Student: The target is the cystathionine beta-synthase core domain protein from Pirellulaceae.
Target sequence: MRRAPISVAETDTIEEAVEKMSENHLSALPVIDEENCLTGILTVSDMLRMIRDAEQTLQADMAIYDESYLIVDLIRECLGDDAVSSVMSDATVVATQNDSVREVAQMMIKHQLHHVPVVSHDKQLVGIVSATDYVRFVAEMT
Starting binder sequence: SLREEFEEEKREIERRLEEVERSRRSRRGKIRALIAIFLAAYRFLRRIGESIDDAEDEEEYEEYADLFISALYEFDRLVRDVLRRLR

A model of the two together, with the target as the first chain:
Amino acid sequence: MRRAPISVAETDTIEEAVEKMSENHLSALPVIDEENCLTGILTVSDMLRMIRDAEQTLQADMAIYDESYLIVDLIRECLGDDAVSSVMSDATVVATQNDSVREVAQMMIKHQLHHVPVVSHDKQLVGIVSATDYVRFVAEMT
Amino acid sequence: SLREEFEEEKREIERRLEEVERSRRSRRGKIRALIAIFLAAYRFLRRIGESIDDAEDEEEYEEYADLFISALYEFDRLVRDVLRRLR
């Protein structure tokens, strides 16, 4: 588990989130509110869905709209001026600080997840566990 | 490798964006050219997504996921910069 989790706010733009993910080599970001409470998770799968939808929108709008200024606005919408909250996934699988390493691993296997956010009893974000954290942990034991 | 293909695609997109900016095309013609470049970038991003979906283990998944995020960041930044200048 990482000591100081990197996160984004629901109201941040996708562009801001992608920059943070790129700079930190992250494939998921926990999403928090103003009180540091977990509200969702933004994952690569969410981004892929966004890209697929954006491409379909661009192709459809090119066939329908002939006004170039409307197309520029639509391209900006497709490139992620939207808020993180509009793209993120609900964080339905969440660990607490009381969950063991084994219990969190079982959550990942059962739900086919690459990441599980970790919260306090007040639902405040305290960290995020990735499947690669387990690979690294095992490698370092040997 | 897919990383090498990304660097080549990035250079090609940069070249095409510079060509559009310097061209004597009408504004409408420049917008249409930019949309074509957007679609090419998005198709490349989807190719990376297929590699993510086909990843055999977590290390391979994370390698391709990292490439996807980097590519998305770079392509988005390049295209936004050009769109801002064409306002």
Every structure and every binding effect discussed here is a computer prediction, not a laboratory measurement. The starting binder is the first template. Take R46Y, in the binder's helix 2. What does R46 do, and what happens when it becomes tyrosine?

Tutor: In the template, the binder's R46 forms a salt bridge with the target's E55. The edit trades that charge for an aromatic ring. It is predicted to be neutral, so the template stays as it is. Y46 loses the salt bridge and packs against the target's R52 instead. One contact probably makes up for the other.

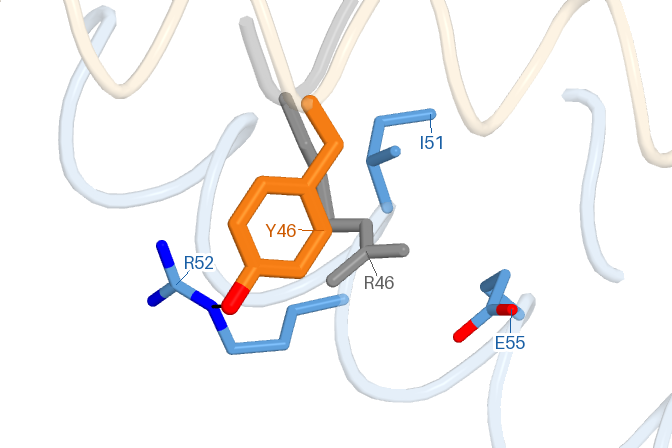
Close-up of the binder edit R46Y, with the old side chain in gray, the new one in orange and target residues I51, R52 and E55 in blue. Throughout, dashed lines are the polar contacts of just the one model drawn; some don't hold up in repeat predictions, and the text doesn't count them.

Student: Next is A65E, in helix 3. What does the alanine touch there?

Tutor: Very little: A65 only grazes the target's S27 and V44. The longer, charged glutamate is predicted to be beneficial, and A65E is carried into the template. E65 hydrogen-bonds to the target's S27 and packs against both S27 and V44. The likely reason is reach, since alanine is too short and has no polar group to offer the serine.

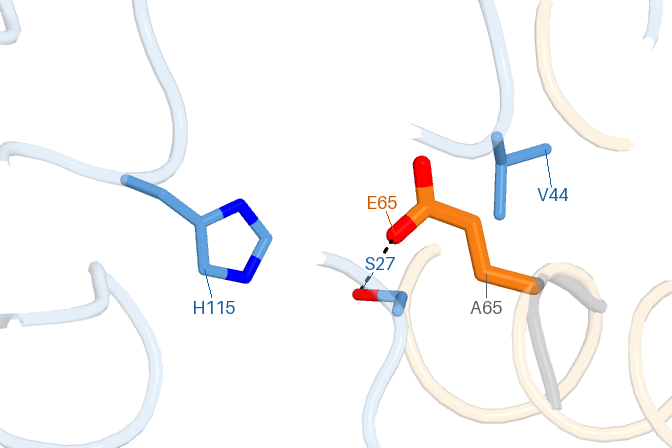
Close-up of the binder edit A65E beside target residues S27, V44 and H115.

Student: Now F38L, back in helix 2. It swaps an aromatic side chain for a smaller aliphatic one. What is F38 doing?

Tutor: It packs against the target's I75, in a greasy part of the surface. The candidate scores above the template, so L38 is kept. Leucine packs against the target's L58 rather than I75. The smaller side chain may simply fit better, but one greasy contact replaces another, so the contacts alone don't settle why.

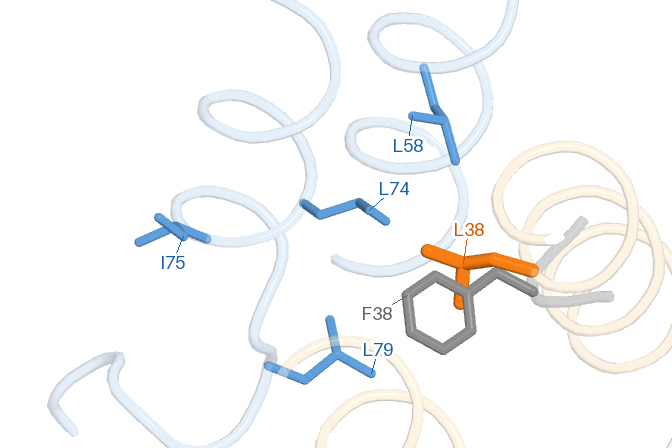
Close-up of the binder edit F38L among target residues L58, L74, I75 and L79.

Student: The following candidate combines R43K + R46Y + L72V + R87M. What are the four old residues contributing?

Tutor: In helix 2, R43 has a salt bridge with the target's E55 and a hydrogen bond to Q59, while R46 also pairs with E55 and packs against L48 and R52. In helix 3, L72 packs against V18 and M47. R87, near the binder's end, has no lasting contact. Together the edits are predicted to be tolerated, with no real gain, so none is kept. K43 loses its contacts and V72 keeps only V18, whereas Y46 packs against I51, R52 and E55 and hydrogen-bonds to E55, and M87 reaches V72 of the target. Gains and losses may cancel, but the individual shares can't be separated.

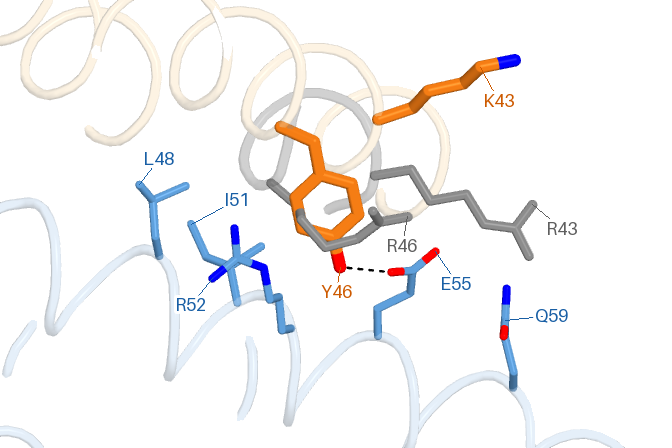
Close-up of the binder edits R46Y and R43K with target residues L48, I51, R52, E55 and Q59.

Student: What about Y42E, in the middle of helix 2? It puts an acid where there was a large aromatic ring.

Tutor: Y42 packs against the target's I51, A54, E55 and L79, and its side chain hydrogen-bonds to the backbone of E77. The edit is predicted to be deleterious, and the template keeps its tyrosine. E42 still touches I51 and E55 but loses A54, L79 and the hydrogen bond. It also brings a negative charge close to the target's E55, and that repulsion, along with the lost ring, is the probable cause.

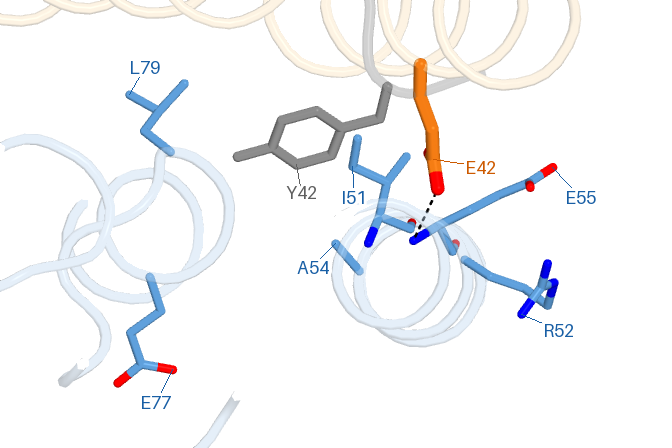
Close-up of the binder edit Y42E with target residues I51, R52, A54, E55, E77 and L79.

Student: Another combination: L39N + Y42I + G49M in helix 2, and Y61S in helix 3. What is at stake?

Tutor: L39 packs against the target's E55, L58 and Q59. Y42 has the contacts just described, G49 barely reaches L48, and Y61 packs against H114 and hydrogen-bonds to it. The candidate scores far below the template and is dropped. The model finds no reliable placement for this binder, so there are no new contacts to read. Losing greasy and aromatic surface at 39 and 42 may contribute, but nothing here isolates any of the four edits.

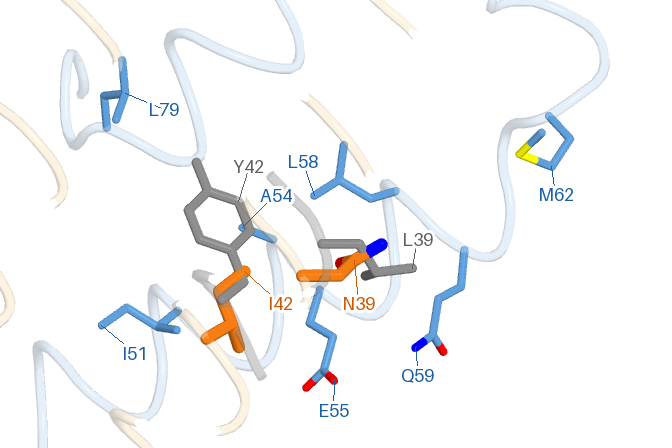
Close-up of the binder edits Y42I and L39N with target residues I51, A54, E55, L58, Q59, M62 and L79.

Student: L72N changes helix 3 alone, replacing a greasy side chain with a polar amide of similar size. What does L72 touch?

Tutor: The target's V18 and M47, both nonpolar. The edit is predicted to be severely damaging, so L72 stays. No trustworthy pose emerges for N72, which means the loss can't be traced contact by contact. Polarity is the likely culprit: an amide gains little from greasy neighbours and pays to leave water.

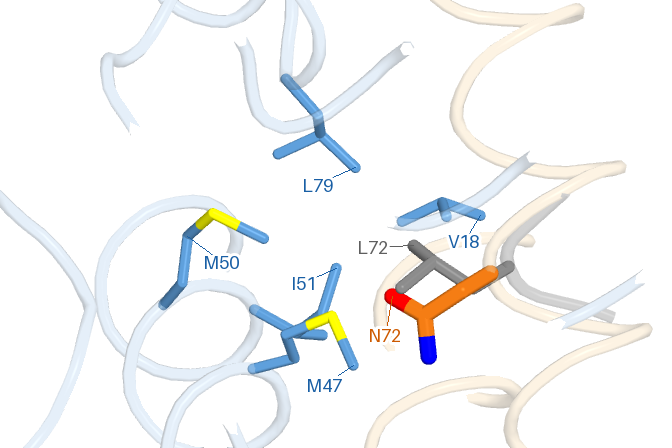
Close-up of the binder edit L72N, laid onto the earlier design's pose, with target residues V18, M47, M50, I51 and L79.

Student: E65P returns to a position that has already been edited. What would proline replace?

Tutor: It would replace the glutamate that hydrogen-bonds to the target's S27 and packs against S27 and V44. Predicted affinity is much lower, and E65 remains in the template. Again the binder has no dependable predicted placement. Proline can't make the usual backbone hydrogen bond inside a helix, so it probably disturbs helix 3 as well as removing the acid.

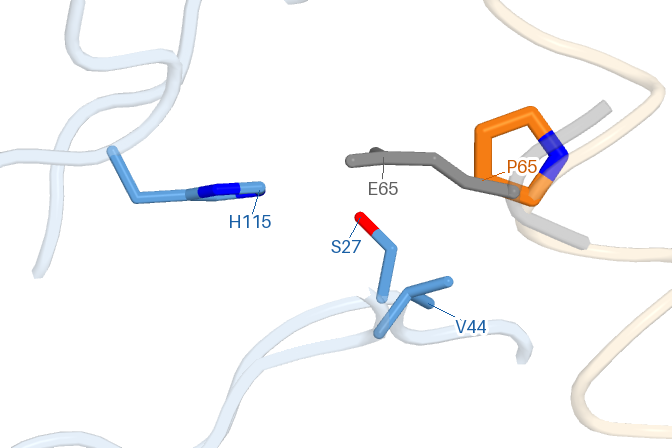
Close-up of the binder edit E65P beside target residues S27, V44 and H115.

Student: Position 46 comes up again, this time as R46L. What would be given up?

Tutor: The salt bridge to the target's E55, plus packing against L48 and R52. Even so, the edit is predicted to be advantageous, and L46 joins the template. Leucine packs against I51, R52 and E55. Greasy contact with I51 may be worth more than the charge pair. Why leucine does better than tyrosine is less clear, because Y46 also reached I51 in the four-edit candidate.

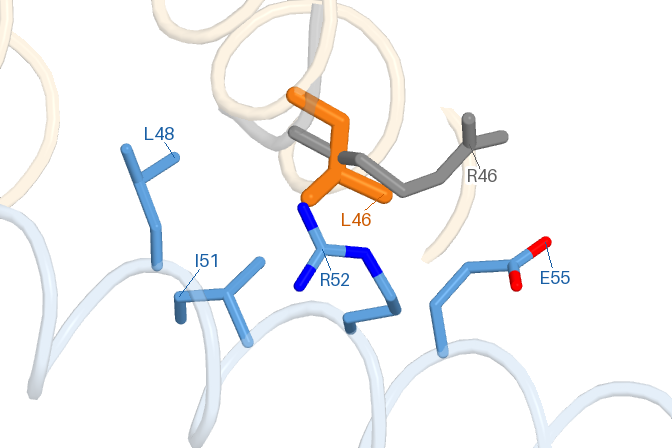
Close-up of the binder edit R46L with target residues L48, I51, R52 and E55.

Student: Here is another four-part candidate: R28K + Y42W in helix 2, D76S in helix 3 and R87L near the end. What are the old contacts?

Tutor: R28 pairs with the target's E67. Y42 packs against I51, A54, E55 and L58 and hydrogen-bonds to the backbone of E77. D76 hydrogen-bonds to the backbone of L79 but sits near E15, another negative charge. R87 packs against I75. The combination scores above the template, and all four edits are carried forward. K28 now pairs with the target's D66, W42 packs against I51, A54 and C78, S76 only skims L79, and L87 packs against V72. Relief of the D76–E15 repulsion could help, as could the larger ring at 42, but the gain belongs to the set.

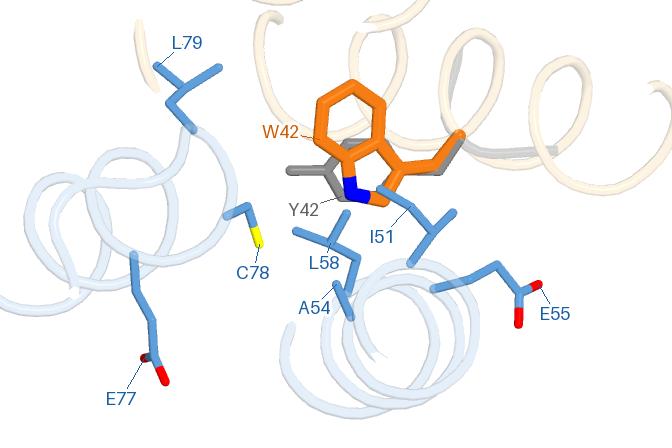
Close-up of the binder edit Y42W with target residues I51, A54, E55, L58, E77, C78 and L79.

Student: Y61T takes the aromatic ring off helix 3 at that position. What does the ring do?

Tutor: Y61 packs against the target's H114. Its replacement is predicted to be neutral, and the template keeps Y61. T61 makes no lasting contact with the target, so the stacking against H114 probably contributes little.

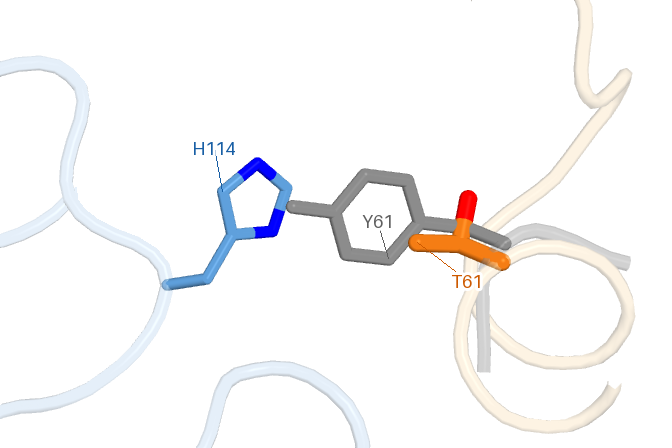
Close-up of the binder edit Y61T beside target residue H114.

Student: Now L34F + L39P in helix 2, with E62D + D66S in helix 3. What do those four touch?

Tutor: L34 brushes the target's I75, and L39 packs against E55 and Q59. E62 hydrogen-bonds to T132, and the binder's D66 hydrogen-bonds to H25. The candidate is predicted to be strongly deleterious, so all four edits are discarded. The binder shifts on the target, F34, P39 and S66 have no lasting contact, and D62 only grazes T132. A proline within helix 2 is a natural suspect, though the edits were never separated.

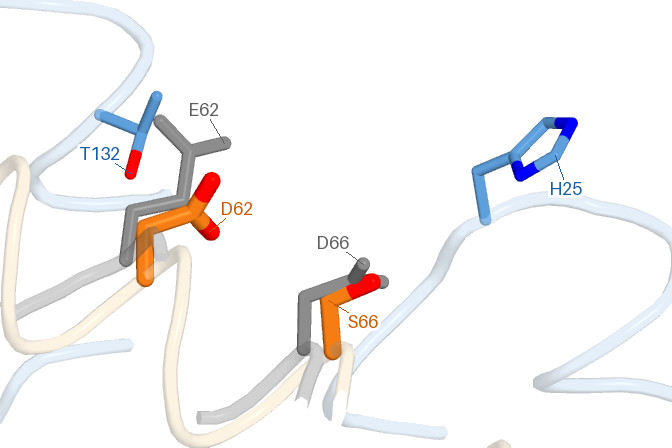
Close-up of the binder edits E62D and D66S with target residues H25 and T132.

Student: F68Y adds just one hydroxyl, in helix 3. What surrounds F68?

Tutor: The target's V44, M47 and L48, all nonpolar. The edit is predicted to be highly damaging, and F68 stays. Y68 touches the same three residues, so its own contacts don't explain the drop. Elsewhere, K28 loses its hydrogen bond to the backbone of the target's D66, and L38 and W42 lose C78. A polar hydroxyl among greasy neighbours is the likeliest cause.

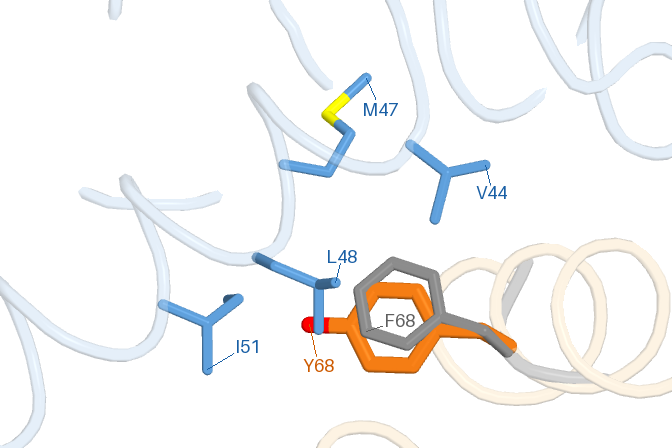
Close-up of the binder edit F68Y with target residues V44, M47, L48 and I51.

Student: E65D keeps the acid but shortens the side chain. Does the length matter?

Tutor: E65 hydrogen-bonds to the target's S27 and packs against S27 and V44. Shortening it is predicted to be tolerated, without improvement, so glutamate stays. D65 makes the same contacts, which fits the idea that the acid group matters more than its exact reach.

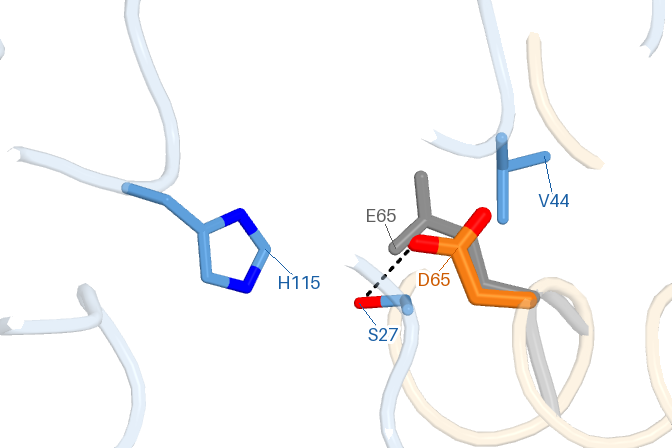
Close-up of the binder edit E65D beside target residues S27, V44 and H115.

Student: And E62H, one helical turn before?

Tutor: E62 hydrogen-bonds to the target's T132 and packs against it. The candidate scores level with the template, which is unchanged. H62 makes only faint contact with H25 and T132, so the bond to T132 seems to add little.

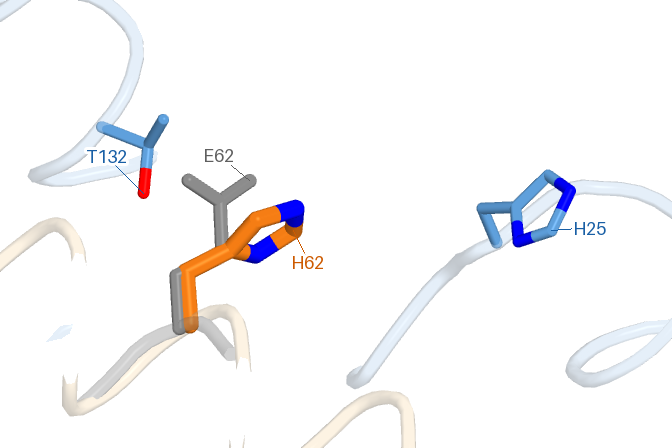
Close-up of the binder edit E62H with target residues H25 and T132.

Student: I31W puts a much larger side chain into helix 2. What does I31 touch?

Tutor: The target's I71 and V72. The edit is predicted to be neutral, and I31 stays. W31 keeps both contacts and adds S68, but the extra surface seems to bring no net benefit.

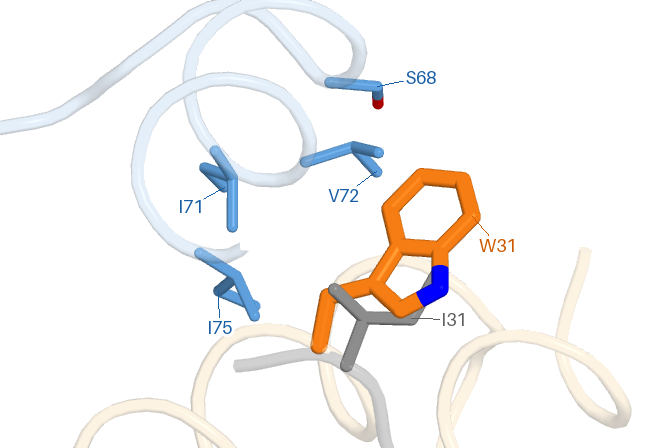
Close-up of the binder edit I31W with target residues S68, I71, V72 and I75.

Student: Which design is the overall best, then?

Tutor: The template carrying A65E, F38L, R46L, R28K, Y42W, D76S and R87L. It is predicted to be far better than the starting binder.
Final binder sequence: SLREEFEEEKREIERRLEEVERSRRSRKGKIRALIAILLAAWRFLLRIGESIDDAEDEEEYEEYEDLFISALYEFSRLVRDVLRRLL

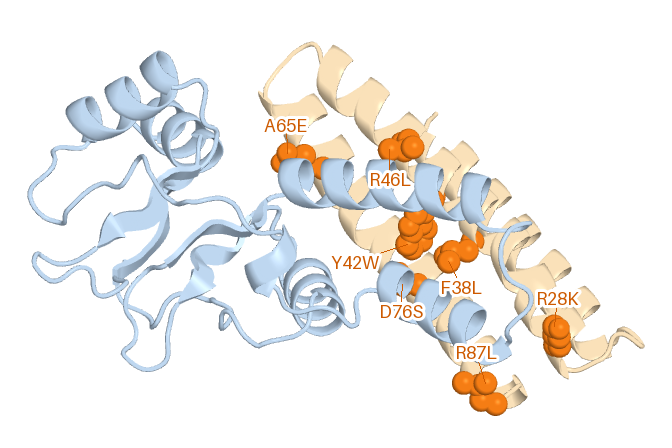
The whole final complex, with the target in pale blue, the binder in pale orange and the side chains that differ from the start as orange spheres.

Student: What does this target want from a binder?

Tutor: The predictions favor two binder helices with greasy faces. In helix 2, I31, I35, L38, L39, W42, L45 and L46 cover target residues such as I51, L58, I71 and I75. Leucine is favored over phenylalanine at 38, and over arginine at 46, where tyrosine only matches arginine. At 42 a large aromatic suits the site and an acid near the target's E55 does not; tryptophan's own share is unproven. Position 39 looks sensitive, but both of its edits failed in company.

In helix 3, F68 and L72 carry much of the interface. Position 68 wants a ring without a hydroxyl, and 72 wants a nonpolar side chain: asparagine fails, while valine was tolerated only within a set. Position 65 wants an acid, either glutamate or aspartate, to meet the target's S27. Positions 31, 61 and 62 are more forgiving of the single edits tried.

What to avoid is polar groups against the greasy patches, negative charge near the target's E55, and proline at 65. Proline at 39 is also suspect, though it was never tested alone.